Shaping a minibinder against VSAL_I2591

The surface this binder covers is made of a beta strand near the start of the target chain, the loop residues at either end of that strand, and part of a helix near the end of the chain. It offers backbone groups for hydrogen bonding and a mixture of charged and nonpolar side chains. The target is the UPF0231 protein VSAL_I2591 from Aliivibrio salmonicida, and the binder is a minibinder of 63 residues. Nothing here is measured: all structures and binding effects are computed predictions.

The target sequence is: MDYEFKKNTLDGTYHANFSMGHEAMGRWLVEDVAKDTELLAELYKQIAAVKNTQDEWKLSGKVMTLVLTDQEVIVQENALFENSEEEFEEDIHIYDDECISVCGLEDFETMLQSWEAFIRRF

The starting binder is: PLKKEKFRKDNNEYILILTDDGKFIELYQIIDGKPLPLEIYYYPTKRKALNAFDKILEEGKNQ

This is the structural model for those sequences.
């Protein structure tokens, strides 16, 4: 999983560009985490809590749902679950890599540290 | 800074900086002799930051 961060300093907006298959992780990071340092602290706590266990921790955000386990981290769009219940509206496939992202727990923690360093610098 | 380059685009003067840690790129516009920050970029590795710096600079010069 590769990523780049950008800030426009005139309007204060943040952007994240994630590698193919991880676009949902980038959207979750910018939209649900953003500059919420209390959430970042909770995420680090829960990462430590699931490490080397069989436990699962789930967070339903505004846009995305996050699932943490020792083995993997899953981010999935909330709108995908809602659209799945209304699936007869369209024949369009919405189950592509843009709707879900999966990475290792260690990669997820490193990404959060990188994001925190970025938002703290400016 | 690890790198600092000046370039012009559309009669505007810009400064591009790669920070000493090799992870951030800062773009400034010179207005009345003073730098105004426009954009800041983060890259996970120095190699990616160096490649991005060169790309941003070349795109800026090709105006």
């Amino acid at each position: 999983m590769d990523y780049e961060f950008k800030k426009n300093t005139l309007d204060g907006t943040y952007h994240a560009n994630f590698s193919m298959g991880h676009e949902a992780m980038g959207r979750w990071l910018v939209e649900d985490v953003a500059k919420d340092t209390e959430l970042l602290a909770e995420l680090y706590k829960q990462i430590a809590a699931v490490k080397n266990t069989q436990d699962e921790w789930k967070l339903s955000g505004k846009v995305m749902t996050l699932v943490l386990t020792d083995q993997e981290v899953i981010v999935q769009e909330n709108a995908l679950f809602e659209n799945s219940e209304e699936e007869f509206e369209e024949d369009i496939h919405i189950y592509d890599d843009e709707c879900i992202s999966v990475c290792g727990l260690e990669d997820f923690e490193t990404m959060l540290q990188s994001w925190e360093a970025f938002i703290r610098r400016f | 800074p690890l790198k600092k380059e000046k370039f012009r685009k559309d009669n505007n003067e810009y400064i591009l900086i790669l920070t000493d840690d090799g992870k951030f790129i800062e773009l400034y516009q010179i207005i009345d002799g003073k730098p105004l920050p426009l954009e800041i970029y983060y890259y996970p590795t120095k190699r990616k930051a160096l490649n991005a710096f060169d790309k941003i600079l070349e795109e800026g010069k090709n105006q």

The binder's fourth strand pairs with the target backbone, joining binder Leu38, Ile40 and Tyr42 to target Thr9, Lys7 and Phe5, respectively. Each variant is made from, and compared with, the best design so far, called the parent sequence. Every swap is in the binder.

What happens with Y41R in the fourth strand and K55E in the helix? The predicted effect is neutral, and the parent sequence stays. Like the tyrosine, binder Arg41 rests against target Lys6, but it brings two positive charges together. Salt bridges from binder Glu39 to target Lys6 and from binder Glu26 to target Arg121 disappear, while position 55 has no lasting contact either way. The contacts do not explain why these losses are tolerated.

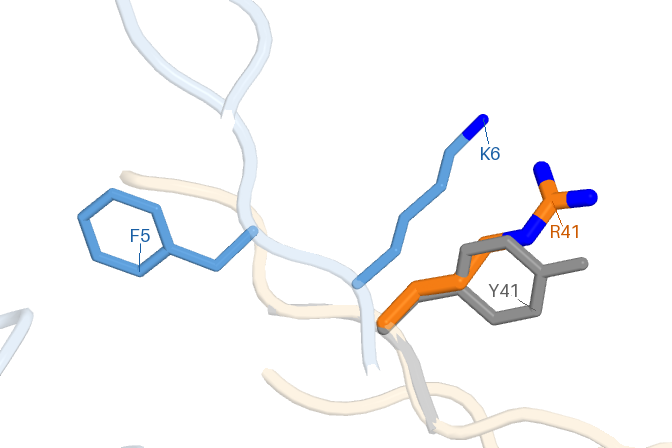
Y41R is shown near target Phe5 and Lys6, with the old side chain gray, the new one orange and target residues blue. Each close-up shows one of several predicted models, with close polar atoms joined by dashes; the text goes by what most predictions agree on, which may be fewer bonds.

How about E26W in the third strand, Y41W in the fourth and Y43K in the following loop? This variant is predicted to bind worse and is dropped. In the parent sequence, Glu26 pairs with target Arg121 and touches Phe122, while the two tyrosines lie against target Lys6 and Glu4. The variant cannot be placed reliably on the target. Two bulky tryptophans may be hard to accommodate, but no single swap can be blamed.

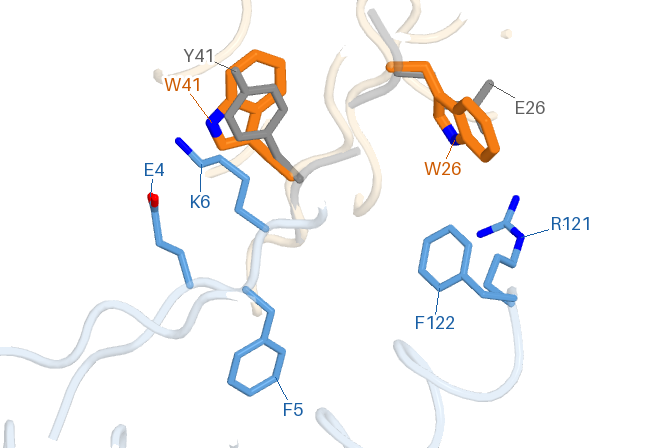
Y41W and E26W are shown with target Glu4, Phe5, Lys6, Arg121 and Phe122.

What do P37L and I40L, both in the fourth strand, do together? They are predicted to be helpful, and both enter the parent sequence. Binder Leu37 keeps the proline's contacts with target Thr9 and also reaches Phe122. Binder Leu40 retains the backbone bond to target Lys7, while its packing shifts from Thr9 and Phe122 to Phe118, Arg121 and Phe122. Fuller nonpolar coverage of the end of the target helix is a plausible reason, though the credit cannot be divided.

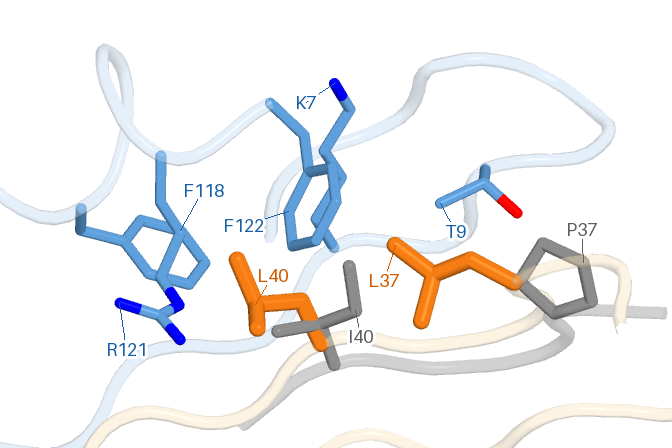
I40L and P37L are shown with target Lys7, Thr9, Phe118, Arg121 and Phe122.

How does L38S in the fourth strand fare with P44W in the loop beyond it? The predicted effect is negative, so neither is kept. Binder Ser38 preserves the backbone bonds to target Thr9 but loses the leucine's contact with target Leu10. Binder Trp44 touches target Tyr3, as proline does, and adds Asp2. That addition may be too little to repay uncovering a hydrophobic leucine.

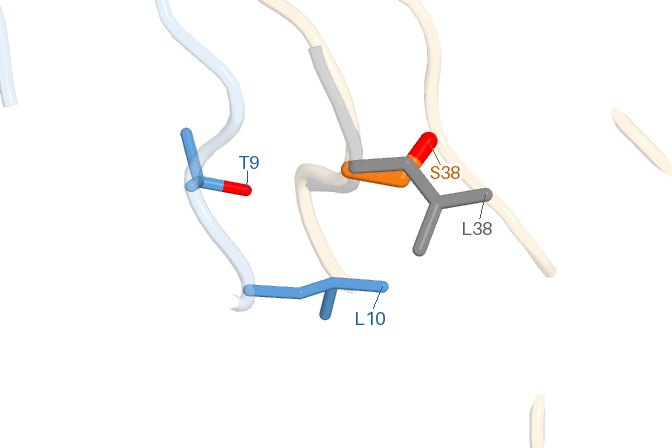
L38S is shown beside target Thr9 and Leu10.

What follows from K34R and E39D in the fourth strand? They are predicted to be harmless but bring no gain, and the parent sequence is unchanged. Position 34 has no steady contact with either side chain. Binder Asp39, though shorter than glutamate, still touches target Lys6 and forms the salt bridge, which suggests that either acid serves.

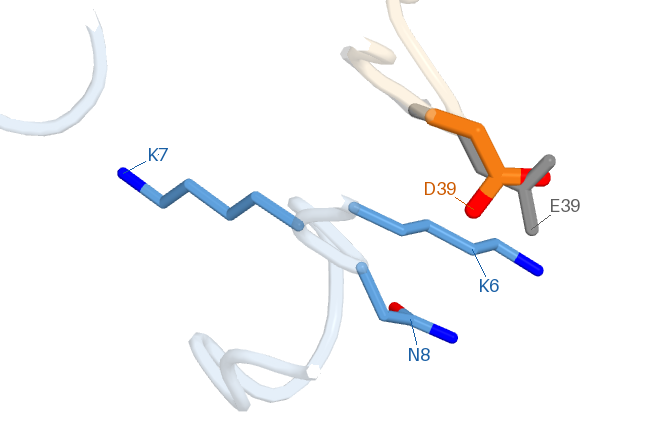
E39D is shown with target Lys6, Lys7 and Asn8.

And T19A in a loop, with Y42L in the fourth strand? This variant is predicted to bind far better and becomes the parent sequence. Position 19 only grazes target Arg121 before and after. Binder Leu42 gives up the tyrosine's hydrogen bond to target Ser114 and its contact with Tyr3, but keeps the backbone bond to Phe5 and still nestles against Phe5, Ser114 and Phe118. Nearby, binder Tyr43 gains a hydrogen bond to target Glu4, and binder Lys48 settles against target Asp2. Leucine may fit this largely aromatic site more comfortably, although its effect is not isolated.

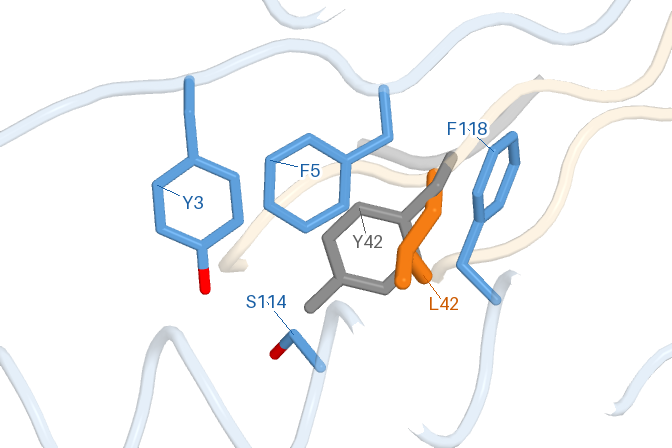
Y42L is shown among target Tyr3, Phe5, Ser114 and Phe118.

What if F24L in the third strand is combined with L38M in the fourth? The result is far inferior by the score and is discarded. Binder Met38 reproduces the leucine's contacts with target Thr9 and Leu10. Binder Phe24 covers target Ala117, Phe118 and Arg121, whereas Leu24 meets Phe118 and Phe122. Target Arg121 also loses its salt bridge with binder Glu26 and its contact with binder Leu40, and binder Leu42 leaves target Ser114. This pattern hints that the ring at 24 helps seat the binder on the helix, though methionine may share the blame.

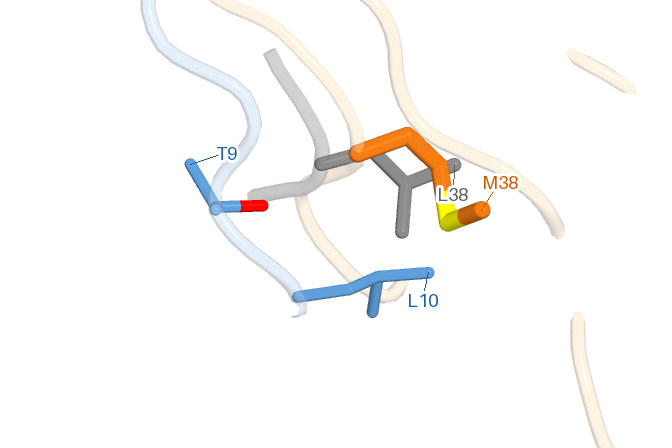
L38M is shown beside target Thr9 and Leu10.

How does the fourth strand respond to L37Q and Y41Q? Predicted binding is about the same, and the swaps are not retained. Binder Gln37 maintains the contacts with target Thr9, while binder Gln41 stays on target Lys6 but leaves Glu4. Binder Glu39 trades its salt bridge for a backbone hydrogen bond to target Thr9, binder Tyr43 loses its hydrogen bond, and binder Leu36 reaches target Leu10. These small changes may cancel.

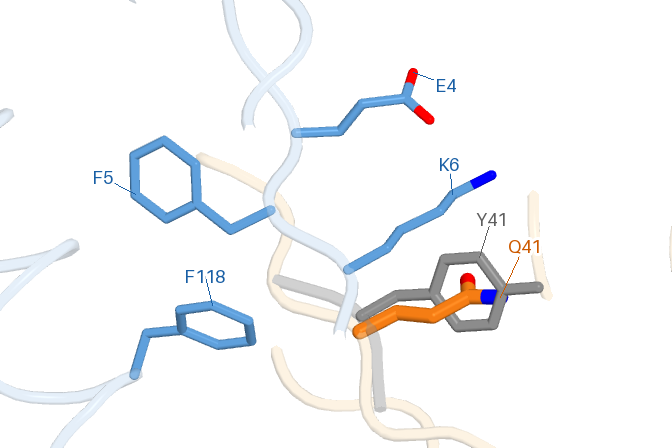
Y41Q is shown with target Glu4, Phe5, Lys6 and Phe118.

What comes of D21Y in a loop, F24K in the third strand and L40W in the fourth? The predicted effect is strongly negative, and the parent sequence stands. Binder Asp21 normally forms a salt bridge with target Arg121, and binder Phe24 and Leu40 both press against target Phe118 and Arg121. The variant has no dependable bound structure. Removing an acid, adding a positive charge near arginine and enlarging a packed side chain could each contribute.

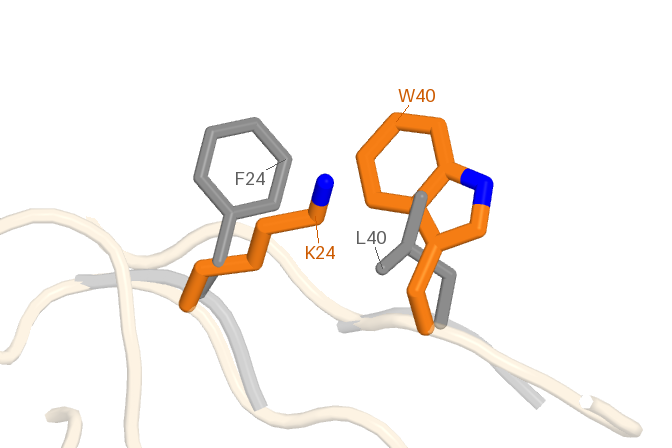
L40W and F24K are shown with the old binder laid onto the new pose, and no target residue is near enough to draw.

Where do L42Y in the fourth strand and Y43R in the adjoining loop lead? The pair is predicted to be harmful and is set aside. Binder Tyr42 recovers its hydrogen bond to target Ser114, and binder Arg43 replaces a hydrogen bond to target Glu4 with a salt bridge. Extra polar contacts therefore need not improve a prediction. The result fits a preference for leucine at 42, although arginine may also matter.

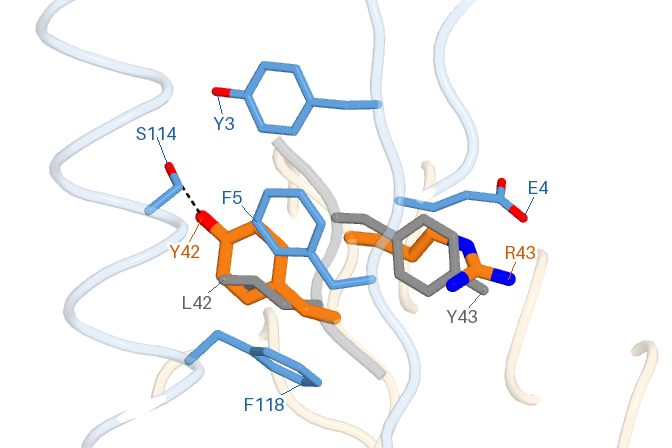
L42Y and Y43R are shown with target Tyr3, Glu4, Phe5, Ser114 and Phe118.

What about the strand neighbours L40V and Y41D? This variant is predicted to bind much worse and is not kept. Binder Val40 holds the backbone bond to target Lys7 but touches Phe122 in place of Phe118 and Arg121. Binder Asp41 forms a salt bridge with target Lys6 as binder Glu39 loses its own, and target Glu4 loses its contact with position 41 and its hydrogen bond from binder Tyr43. Valine is perhaps too short to reach the helix, while the new acid seems merely to relocate a charge pair.

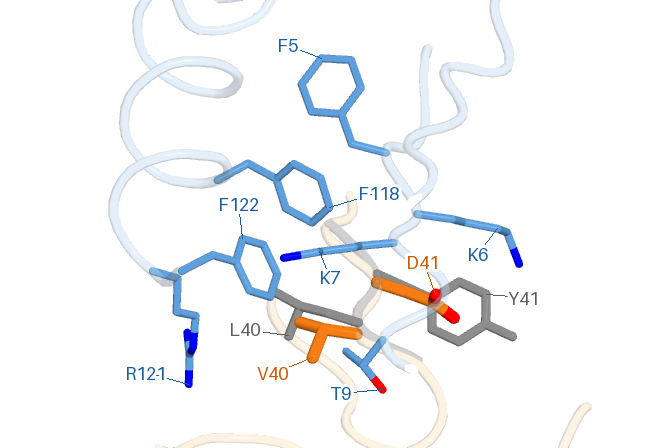
L40V and Y41D are shown with target residues including Lys6, Lys7, Phe118, Arg121 and Phe122.

How do I17L in the second strand and K55R in the helix compare with the parent sequence? They are slightly superior by the score, and both are carried forward. Position 17 makes no persistent target contact in either form. Binder Arg55 forms a salt bridge with target Glu4, where lysine has no steady partner. Arginine's long reach and broad charged tip may account for the small gain.

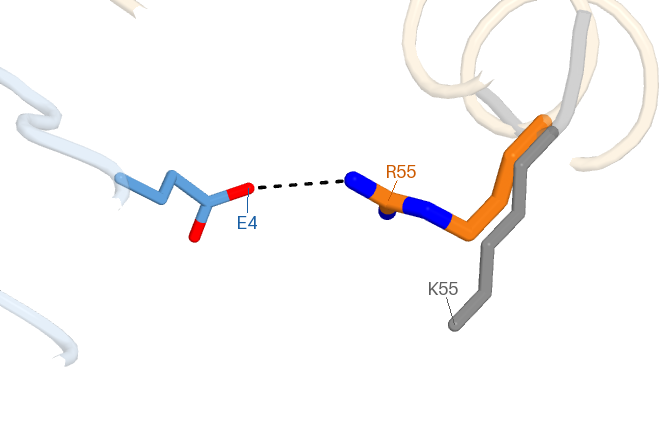
K55R is shown with target Glu4.

What is the effect of the loop swaps N11G and Y43K? The prediction hardly moves, so the parent sequence remains. Position 11 has no stable contact before or after. Binder Lys43 exchanges the tyrosine's hydrogen bond to target Glu4 for a salt bridge and adds a hydrogen bond to the backbone of target Tyr3. The two arrangements appear to be of similar value.

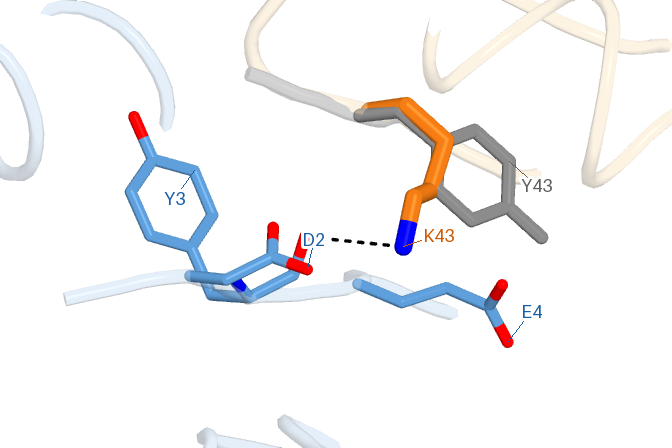
Y43K is shown with target Asp2, Tyr3 and Glu4.

And if Y43K comes with K48S and A49G in the helix? The predicted effect is slightly positive, and all three join the parent sequence. Binder Lys43 again engages target Glu4 and the Tyr3 backbone. Binder Ser48 gives up the lysine's packing and salt bridge with target Asp2, and position 49 has no regular contact either way. That bridge seems dispensable here, but since Lys43 also occurs in a neutral variant, the contacts leave the gain unexplained.

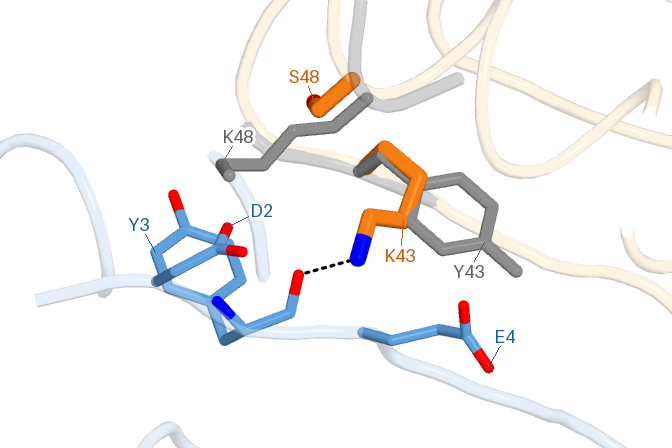
Y43K and K48S are shown with target Asp2, Tyr3 and Glu4.

What do L42V in the fourth strand and R55H in the helix bring? They are predicted to be very harmful and are dropped. No trustworthy placement emerges, so only the old contacts can guide us. Valine may fall short of target Phe5, Ser114 and Phe118, and histidine, shorter than arginine and mostly uncharged, is unlikely to sustain the salt bridge with target Glu4.

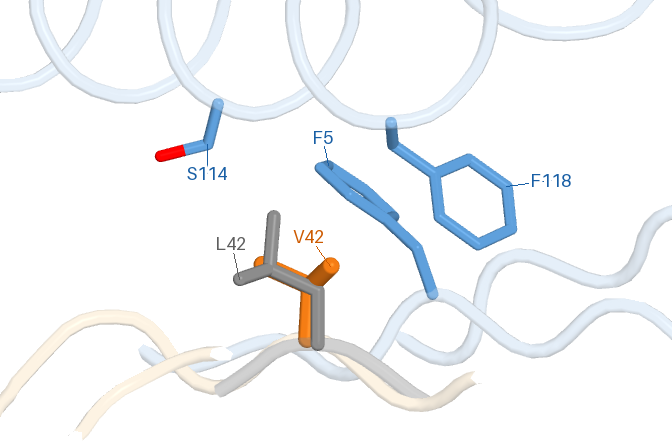
L42V is shown with target Phe5, Ser114 and Phe118.

How does F24Y in the third strand fare alongside L37S in the fourth? The variant is predicted to bind slightly worse, and the parent sequence holds. Binder Tyr24 stays on target Phe118 and Arg121 but trades Ala117 for Phe122. Binder Ser37 keeps target Thr9 and loses Phe122, while binder Leu40 leaves target Arg121 and picks up packing against Lys7 and Thr9. Either swap could be loosening the fit against the helix.

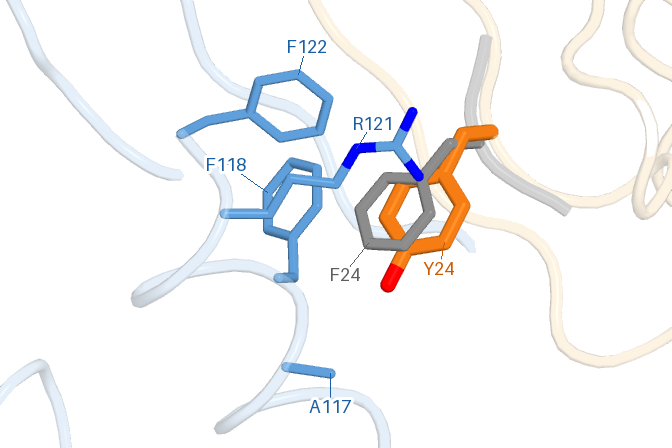
F24Y is shown with target Ala117, Phe118, Arg121 and Phe122.

The best design overall carries I17L, T19A, P37L, I40L, Y42L, Y43K, K48S, A49G and K55R. It is predicted to bind far better than the starting binder, and its interface is modelled with confidence.

Its sequence is: PLKKEKFRKDNNEYILLLADDGKFIELYQIIDGKPLLLELYLKPTKRSGLNAFDRILEEGKNQ

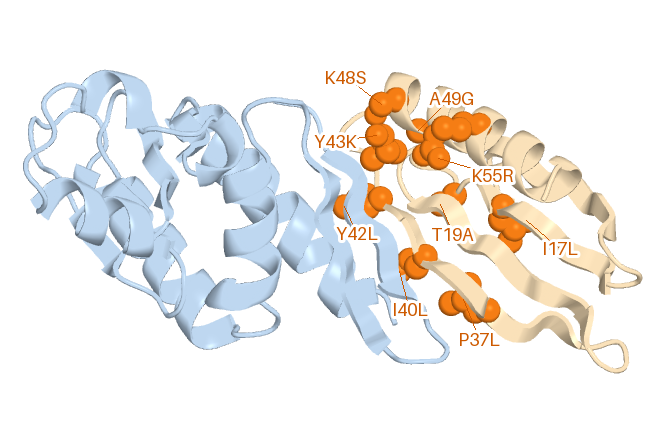
The whole final complex is shown with the target pale blue, the binder pale orange and the side chains that differ from the start as orange spheres.

For this target, the predictions favor a binder strand whose backbone at positions 38, 40 and 42 pairs with target Thr9, Lys7 and Phe5, supported by nonpolar side chains of the appropriate size. Binder Leu40 and Leu42, together with Phe24, cover the patch around target Phe118, while binder Leu38 covers target Leu10. Around this core, the favored design matches charges: binder Glu26 meets target Arg121, an acid at 39 meets target Lys6, and binder Lys43 and Arg55 meet target Glu4. Binder positions 37, 41 and 43 accept some variety, and the salt bridge from position 48 appears optional.

Because the swaps come in groups, each preference is an inference. With that caution, the predictions argue against valine or tryptophan at binder position 40, valine or tyrosine at 42, serine at 38 and replacing Phe24. They favor preserving the close nonpolar fit over adding a hydrogen bond or salt bridge at its expense.